# A helical minibinder against a Tenacibaculum DUF1842 protein

The binder covered a surface of β-strands and adjoining loops on a DUF1842 domain-containing protein from Tenacibaculum. Aromatic and aliphatic side chains lay across this surface, interspersed with polar and charged ones. All structures and effects on binding described here were computed, and none was measured in an experiment.

Target sequence: MSTQTEITTNVQTMQGTLGSLVNLNGSYVNFNLIVDEETHQVHGTVRIHMNPPVEKPYVGNVKGTVYATGYGAFTKVITLEGAIPSNDAISTIVFPFNAHFALEANSKGLGGFNFRGKHYENLPVEVRS

Starting binder sequence: NNEIEELKELIRGLDEAEEHPHRFFDRLARKAREAGDKLTADKIENVGRAVQLVLENQKRTAIKEYERRQQ

Structure prediction before any mutation:
Amino acid sequence: MSTQTEITTNVQTMQGTLGSLVNLNGSYVNFNLIVDEETHQVHGTVRIHMNPPVEKPYVGNVKGTVYATGYGAFTKVITLEGAIPSNDAISTIVFPFNAHFALEANSKGLGGFNFRGKHYENLPVEVRS
Amino acid sequence: NNEIEELKELIRGLDEAEEHPHRFFDRLARKAREAGDKLTADKIENVGRAVQLVLENQKRTAIKEYERRQQ
Repeated sequence: MSTQTEITTNVQTMQGTLGSLVNLNGSYVNFNLIVDEETHQVHGTVRIHMNPPVEKPYVGNVKGTVYATGYGAFTKVITLEGAIPSNDAISTIVFPFNAHFALEANSKGLGGFNFRGKHYENLPVEVRS
Repeated sequence: NNEIEELKELIRGLDEAEEHPHRFFDRLARKAREAGDKLTADKIENVGRAVQLVLENQKRTAIKEYERRQQ
């Protein structure tokens, strides 16, 4: 069942992937965001798939910013930050997460993220909704 | 201990990564400036500076947590 929520507000959903699903060494992030371009606020969740793979991905809440740009092919820049709980039952560490990406009009772009002491840059971004 | 080693690796990773988002936004801002859009370039540079501050704060927080667990 589909919805047409973007018709009446500046608030929209944004679901997609930061990182290549076909990259053999690829850690990647699935994101599910609510984007409010009027307030420049972003909220949502991320699912972080680390390489080497662990039994469960890391899941947590994020917040961030969105800015519309008039630059060339890019139409938006997005930043995200969050405190992601460990997926290990005995760990008390909450890991900082930070991501950034820029989108083109065709819902594709480039970005990067930092998680668990690792940095990934120049990753493809694809928005599906 | 495992958590202490994880915090040390986190601090190292944040320290190594500090300039990468900054460089990403600087590159975008440079392209906008070359296209003559100074206002957009300034906005992108400000976003890059804000992200750098977030990373610096995340590193500072990780250092404080590491020091707290050492006591």

The 71-residue binder met the target with two helices. Helix 1 ran from the target's loop residues Thr92 and Ile93, past Pro96 and His100, to Tyr71 and Phe74. Helix 2 returned over target Thr69, Thr79 and Asn98. Each trial made one or more substitutions in the baseline, meaning the best binder design up to that point, and was compared with it.

## The helix ends and the surface around target Ile93 and Pro96

Following L10M in trial 1, the complex showed improved predicted binding. In helix 1, binder Leu10 had rested against target Pro96 and Arg116, and the longer, more flexible methionine also reached Phe95. Farther away, binder Asp37 replaced Lys31 against target Tyr71, and binder Thr40 gained a hydrogen bond to the backbone of target Thr69, so the benefit may not have been purely local. L10M entered the baseline.

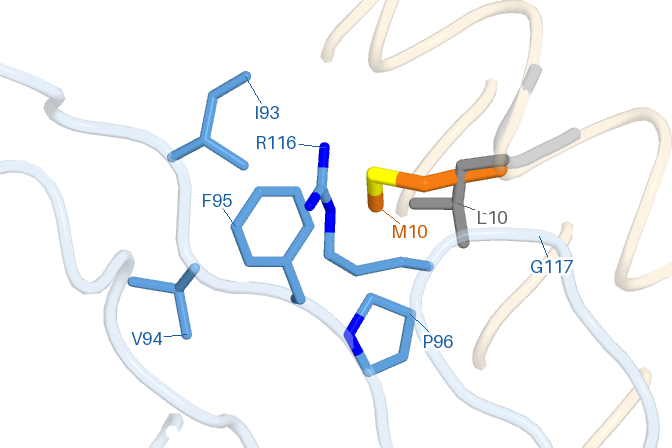
L10M near target Phe95, Pro96 and Arg116, with the old side chain in gray, the new one in orange and target residues in blue. Here and below, any dashes link polar atoms that lie close in one sampled model; the text follows the consensus of the predictions, so the two can differ.

The E6W variant of trial 2 was predicted to bind far worse and was dropped. Binder Glu6 had lain against target Ile93 and Phe95 while forming a salt bridge with Arg116. With tryptophan, the binder could not be placed reliably. Losing the negative charge and adding a bulky ring were both plausible causes.

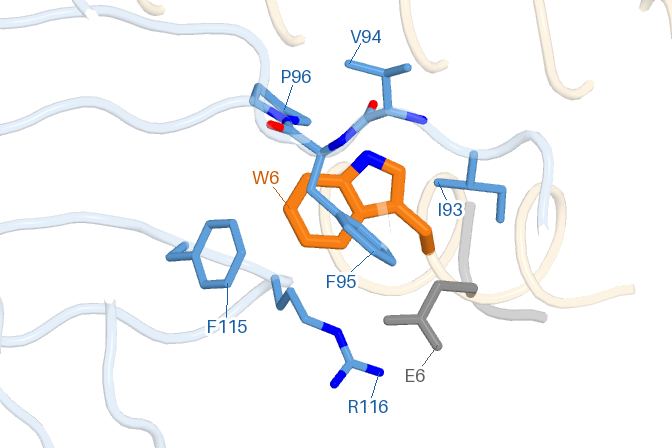
E6W laid onto the earlier design's pose, beside target Ile93, Phe95 and Arg116.

Modelled binding under E3K, in trial 3, was severely impaired. Binder Glu3, at the start of helix 1, had hydrogen-bonded to target Ser91 and the backbone of Thr92, and had touched Ile93. Lysine cannot accept hydrogen bonds as a carboxylate does, which may explain why no dependable complex emerged. Glu3 stayed.

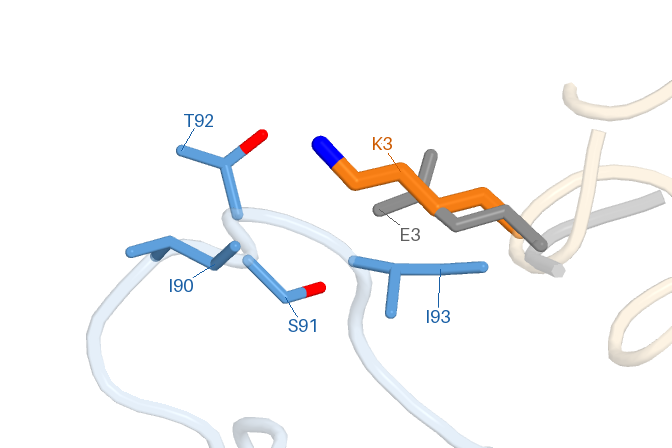
E3K beside target Ser91, Thr92 and Ile93.

In trial 4, R69Q brought a large loss of predicted affinity. Binder Arg69, near the end of helix 2, had formed a hydrogen bond with target Thr92. The shorter, neutral glutamine may have been unable to hold that loop, although the variant's position was too uncertain to show this. Arginine was retained.

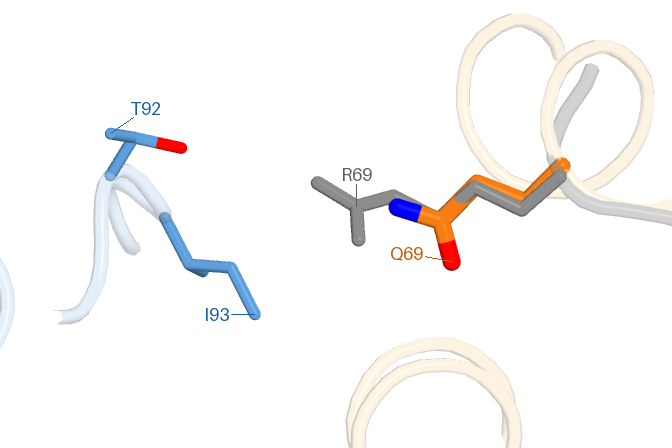
R69Q beside target Thr92 and Ile93.

After E3K, E9I, A35Q and V54A were made together in trial 5, predicted binding fell sharply. Binder Glu3 had held the target's Ser91 loop, Glu9 had grazed target Gly117, Ala35 had met target Tyr71, and Val54 had met target Glu81. The variant had no well-defined placement and was discarded. E3K had been damaging enough alone that little could be learned about its companions.

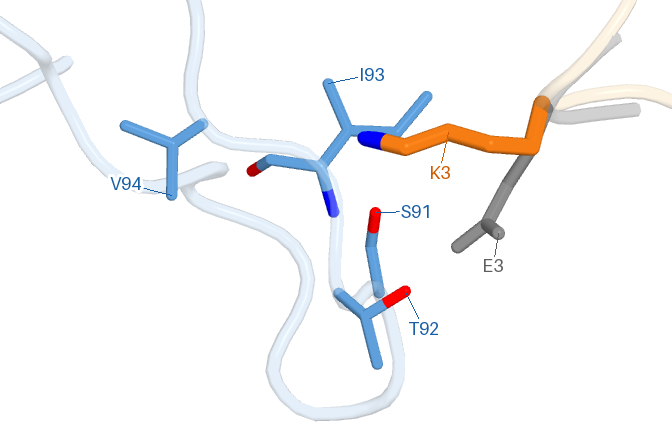
E3K near target Ser91, Thr92 and Ile93, with the variant laid onto the earlier design's pose.

The E6K variant in trial 6 was expected to bind much more weakly, and it was set aside. Lysine put a positive charge where binder Glu6 had paired with target Arg116, and the binding arrangement became uncertain. Repulsion was possible, but the simplest reading of both lysine and tryptophan was that the salt bridge mattered.

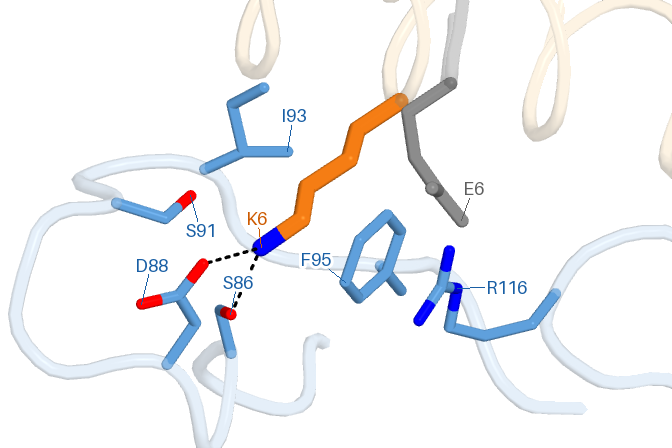
E6K with target Asp88, Ile93, Phe95 and Arg116.

Under L14V, in trial 7, computed binding was greatly impaired. Binder Leu14 in helix 1 had only brushed target Pro96, yet the valine variant could not be positioned with confidence. So slight a contact explained little, though β-branched valine's poorer fit to helices may have contributed. The baseline kept leucine.

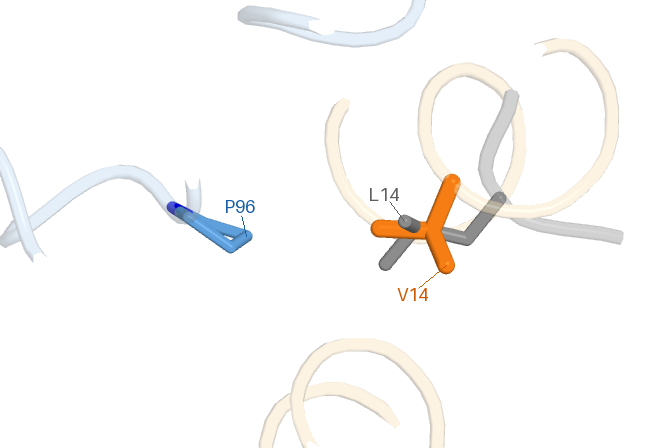
L14V laid onto the earlier design's pose, next to target Pro96.

R12A, in trial 8, gave a loss of predicted affinity and was not kept. Binder Arg12 had made no persistent contact with the target, so the contacts did not explain why the alanine variant lacked a reliable placement. This baseline may have been easy to unsettle, a reason for caution in attributing the preceding losses to particular bonds.

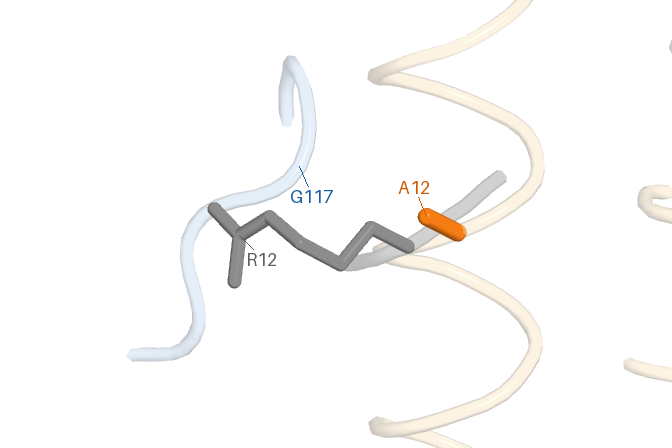
R12A with target Gly117.

## Helix 1 across the target's strands

Following P21T in trial 9, the complex showed greatly improved predicted binding. Binder residue 21 lay against target His100 both before and after. Binder Leu14 settled onto target Pro96, binder Ala17 moved from target His119 to Asn114, and binder Gln58 lost its hydrogen bond to the backbone of target Phe97. Proline restricts the backbone and lacks an amide hydrogen, so replacing it may have let helix 1 sit better on the strands. P21T was carried forward.

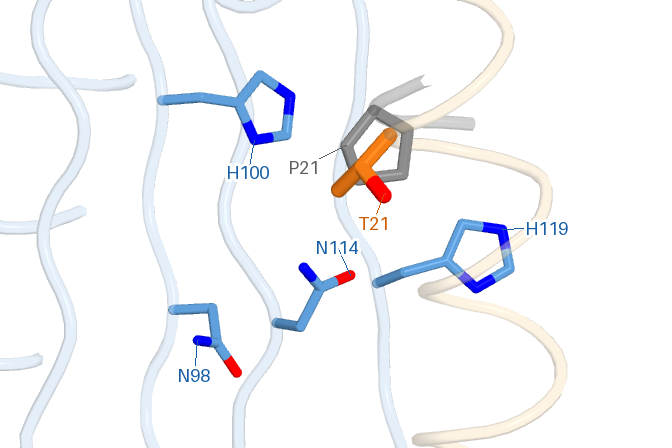
P21T with target Asn98, His100, Asn114 and His119.

The M10L variant of trial 10 was predicted to bind about as well as the baseline. Binder Met10 had been touching target Phe95 and Pro96, and leucine reached both as well as Arg116. Methionine's earlier advantage therefore seemed to depend on the rest of the design. With no gain from reverting, Met10 remained.

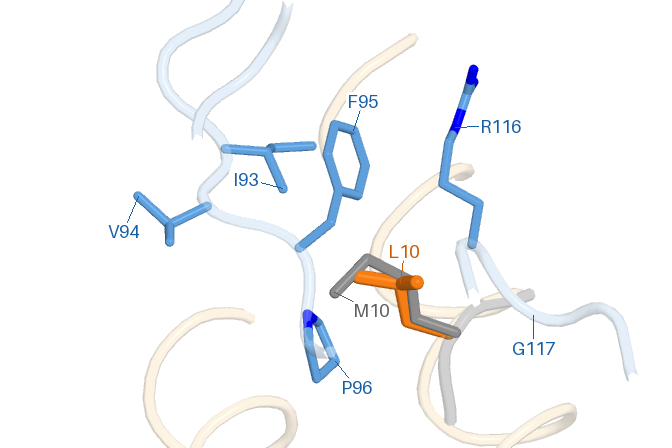
M10L beside target Phe95, Pro96 and Arg116.

Modelled binding was preserved under L14K in trial 11. Binder residue 14 exchanged its nonpolar contact with target Pro96 for a hydrogen bond to Asn98, while binder Met10 regained target Arg116. These changes may have balanced out, and lysine also suits a helix better than the valine tried on an earlier baseline. The substitution was not adopted.

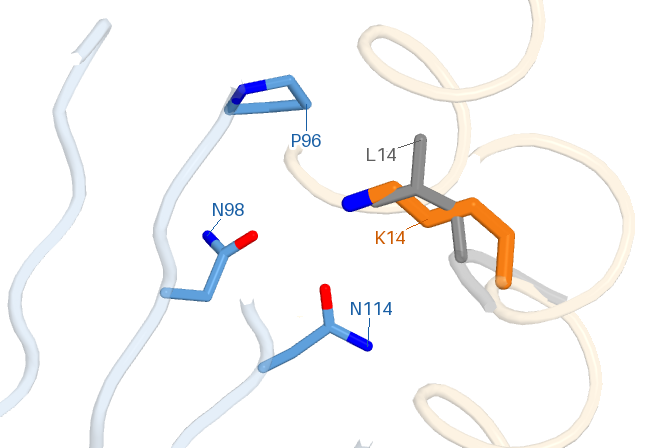
L14K among target Pro96, Asn98 and Asn114.

Trial 12 combined E3D, M10F, A17G and I44A, with a large loss of predicted affinity. Binder Glu3 had engaged target Ser91 and Ile93, Met10 had covered target Phe95 and Pro96, and Ala17 had touched target Asn114. Binder Ile44 had no lasting target contact. No trustworthy complex emerged, and the set was rejected. A shorter acid, a larger ring, a helix-weakening glycine or lost internal packing could each have contributed.

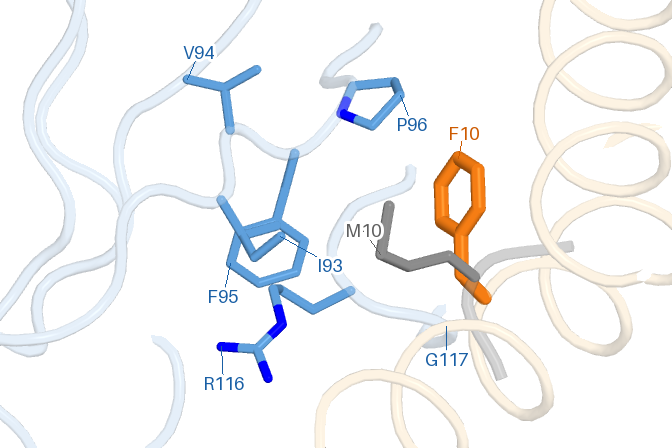
M10F with target Ile93, Phe95, Pro96 and Arg116.

After L28Q in trial 13, the complex showed much weaker predicted binding. Binder Leu28 in helix 1 had nestled against target Phe74 and Ala102, whereas glutamine only skimmed those residues and Tyr71. A polar amide probably suited this hydrophobic patch poorly. A new hydrogen bond from the backbone of binder Gly13 to target Asn114 did not compensate, and Leu28 stayed.

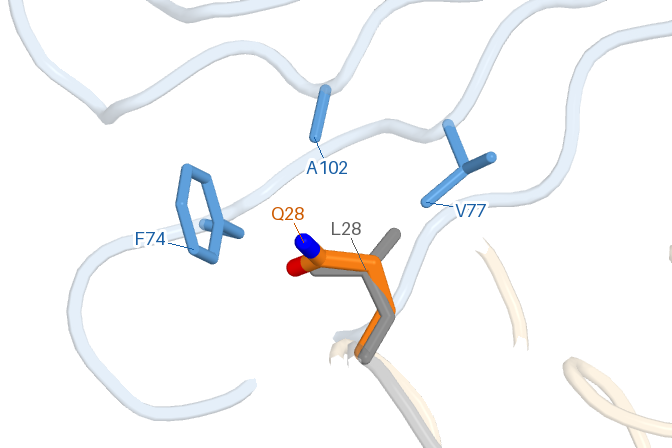
L28Q facing target Phe74, Val77 and Ala102.

The D15E variant of trial 14 was predicted to bind better and became the baseline. Neither acid at binder position 15 touched the target consistently. Elsewhere, the backbone of binder Gly13 gained a hydrogen bond to target Asn114, and binder Lys43 met target Tyr67. Glutamate favors helices more than aspartate does, so an indirect effect through helix 1 was plausible.

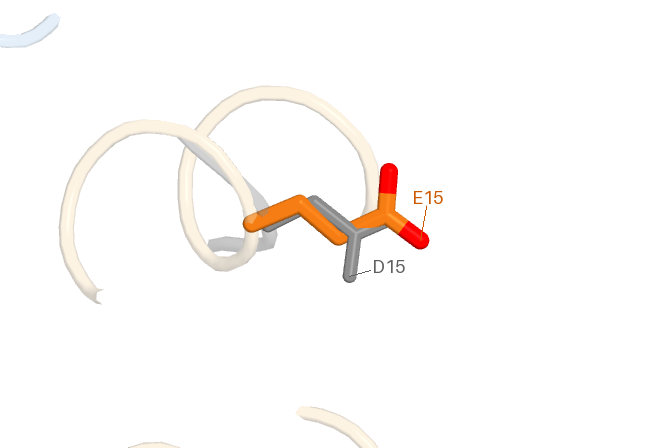
D15E, with no target residue close enough to be drawn.

Computed binding was essentially unchanged when M10L was repeated on this baseline in trial 15. Both binder side chains contacted target Phe95 and Pro96, with methionine also reaching Ile93 and leucine reaching Arg116. Either aliphatic residue appeared to fill the site adequately, and Met10 was again retained.

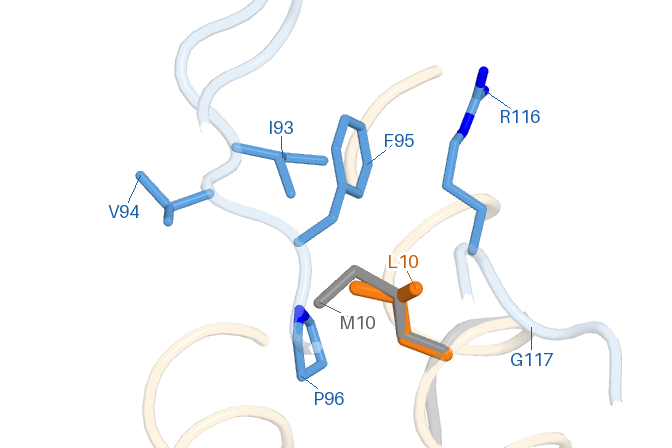
M10L among target Ile93, Phe95, Pro96 and Arg116.

H20G, in trial 16, left predicted affinity about level and was not carried forward. Binder His20 had leaned on target His119, while glycine scarcely reached His119 or Glu121. Binder Thr21 also lost its contact with target His100, but binder Arg23 formed a salt bridge with target Glu121 that may have offset the lost packing.

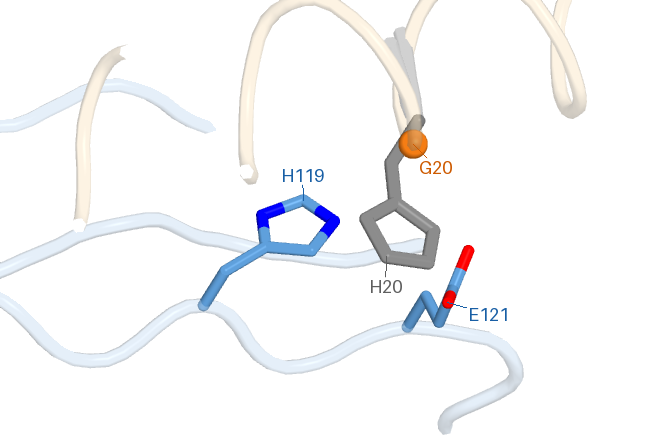
H20G beside target His119 and Glu121.

## Helix 2 and the surface around target Tyr67 and Thr69

Following T40I, K43R, A62V and K64E in trial 17, predicted binding improved, and all were kept. At binder position 40, isoleucine gave up threonine's hydrogen bond to the backbone of target Thr69 but still lay against Thr69 and Tyr71. Binder Arg43 kept lysine's contact with target Tyr67 and added a hydrogen bond to the backbone of Ala68. Binder Val62 reached target Pro96, which alanine had not, while position 64 remained without a stable contact.

Binder Met10 also regained target Arg116, and binder Gln58 recovered its bond to the backbone of target Phe97. Added nonpolar surface and arginine's hydrogen-bond donors may both have helped, but no substitution was tested alone.

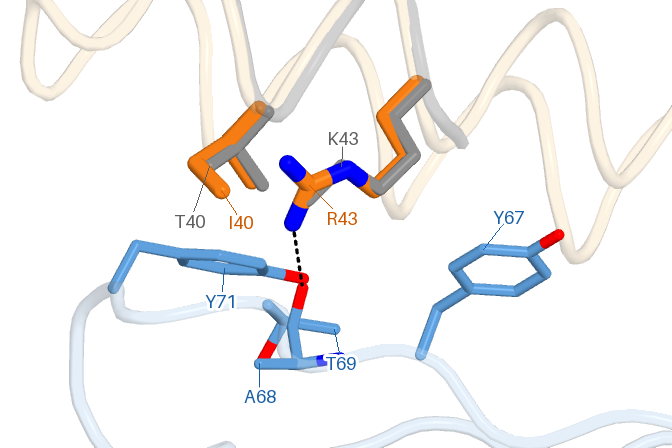
T40I and K43R with target Tyr67, Ala68, Thr69 and Tyr71.

The I44V variant of trial 18 was expected to bind about the same. Binder Ile44 had made only glancing contact with target Thr69 and Tyr71, and valine still grazed Thr69. Trimming a carbon at so marginal a contact apparently cost little. The baseline kept Ile44.

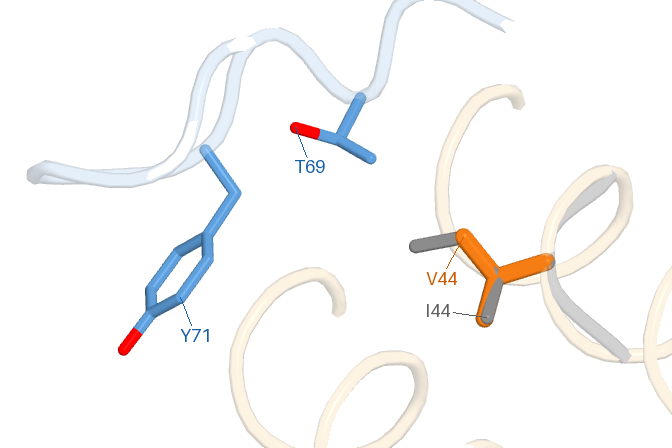
I44V near target Thr69 and Tyr71.

## The whole interface

The best design came from trial 17 and carried L10M, D15E, P21T, T40I, K43R, A62V and K64E. It was predicted to bind far better than the starting design, and its interface was modelled with confidence.

Final binder sequence: NNEIEELKEMIRGLEEAEEHTHRFFDRLARKAREAGDKLIADRIENVGRAVQLVLENQKRTVIEEYERRQQ

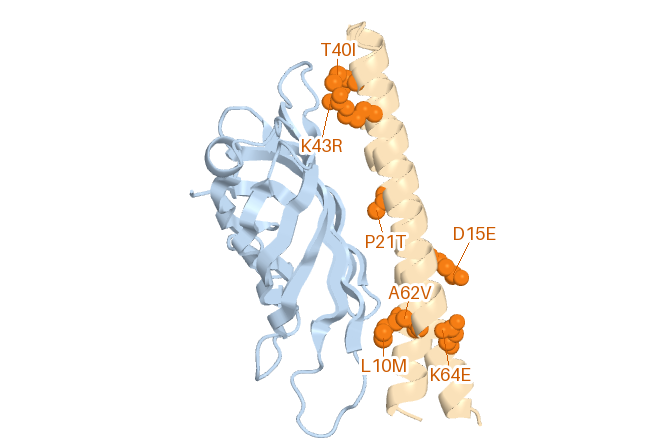
The final complex, with the target in pale blue, the binder in pale orange and the side chains that differ from the start as orange spheres.

The predictions favored a hydrophobic center held between polar anchors. Binder Leu28 occupied the patch formed by target Tyr71, Phe74, Val77 and Ala102. Binder Phe24 and Phe25, which were never varied, covered the strands around target His100. Binder position 10 suited methionine or, in the later designs, leucine against target Phe95 and Pro96.

At one end, the favored anchors were binder Glu3 bonding to target Ser91, binder Glu6 pairing with target Arg116, and binder Arg69 bonding to target Thr92, although their individual tests used a possibly fragile baseline. Along helix 2, binder Ile40, Arg43 and Val62 were supported only as a group with Glu64. Helix 1 fared better with threonine than proline at 21, and with glutamate than aspartate at 15, while it tolerated lysine at 14 and glycine at 20.

In the binder, the predictions argued against replacing the acids at 3 and 6 with lysine, placing tryptophan at 6 or valine at 14, removing the arginines at 12 and 69, and putting a polar amide at 28 against the target's hydrophobic patch.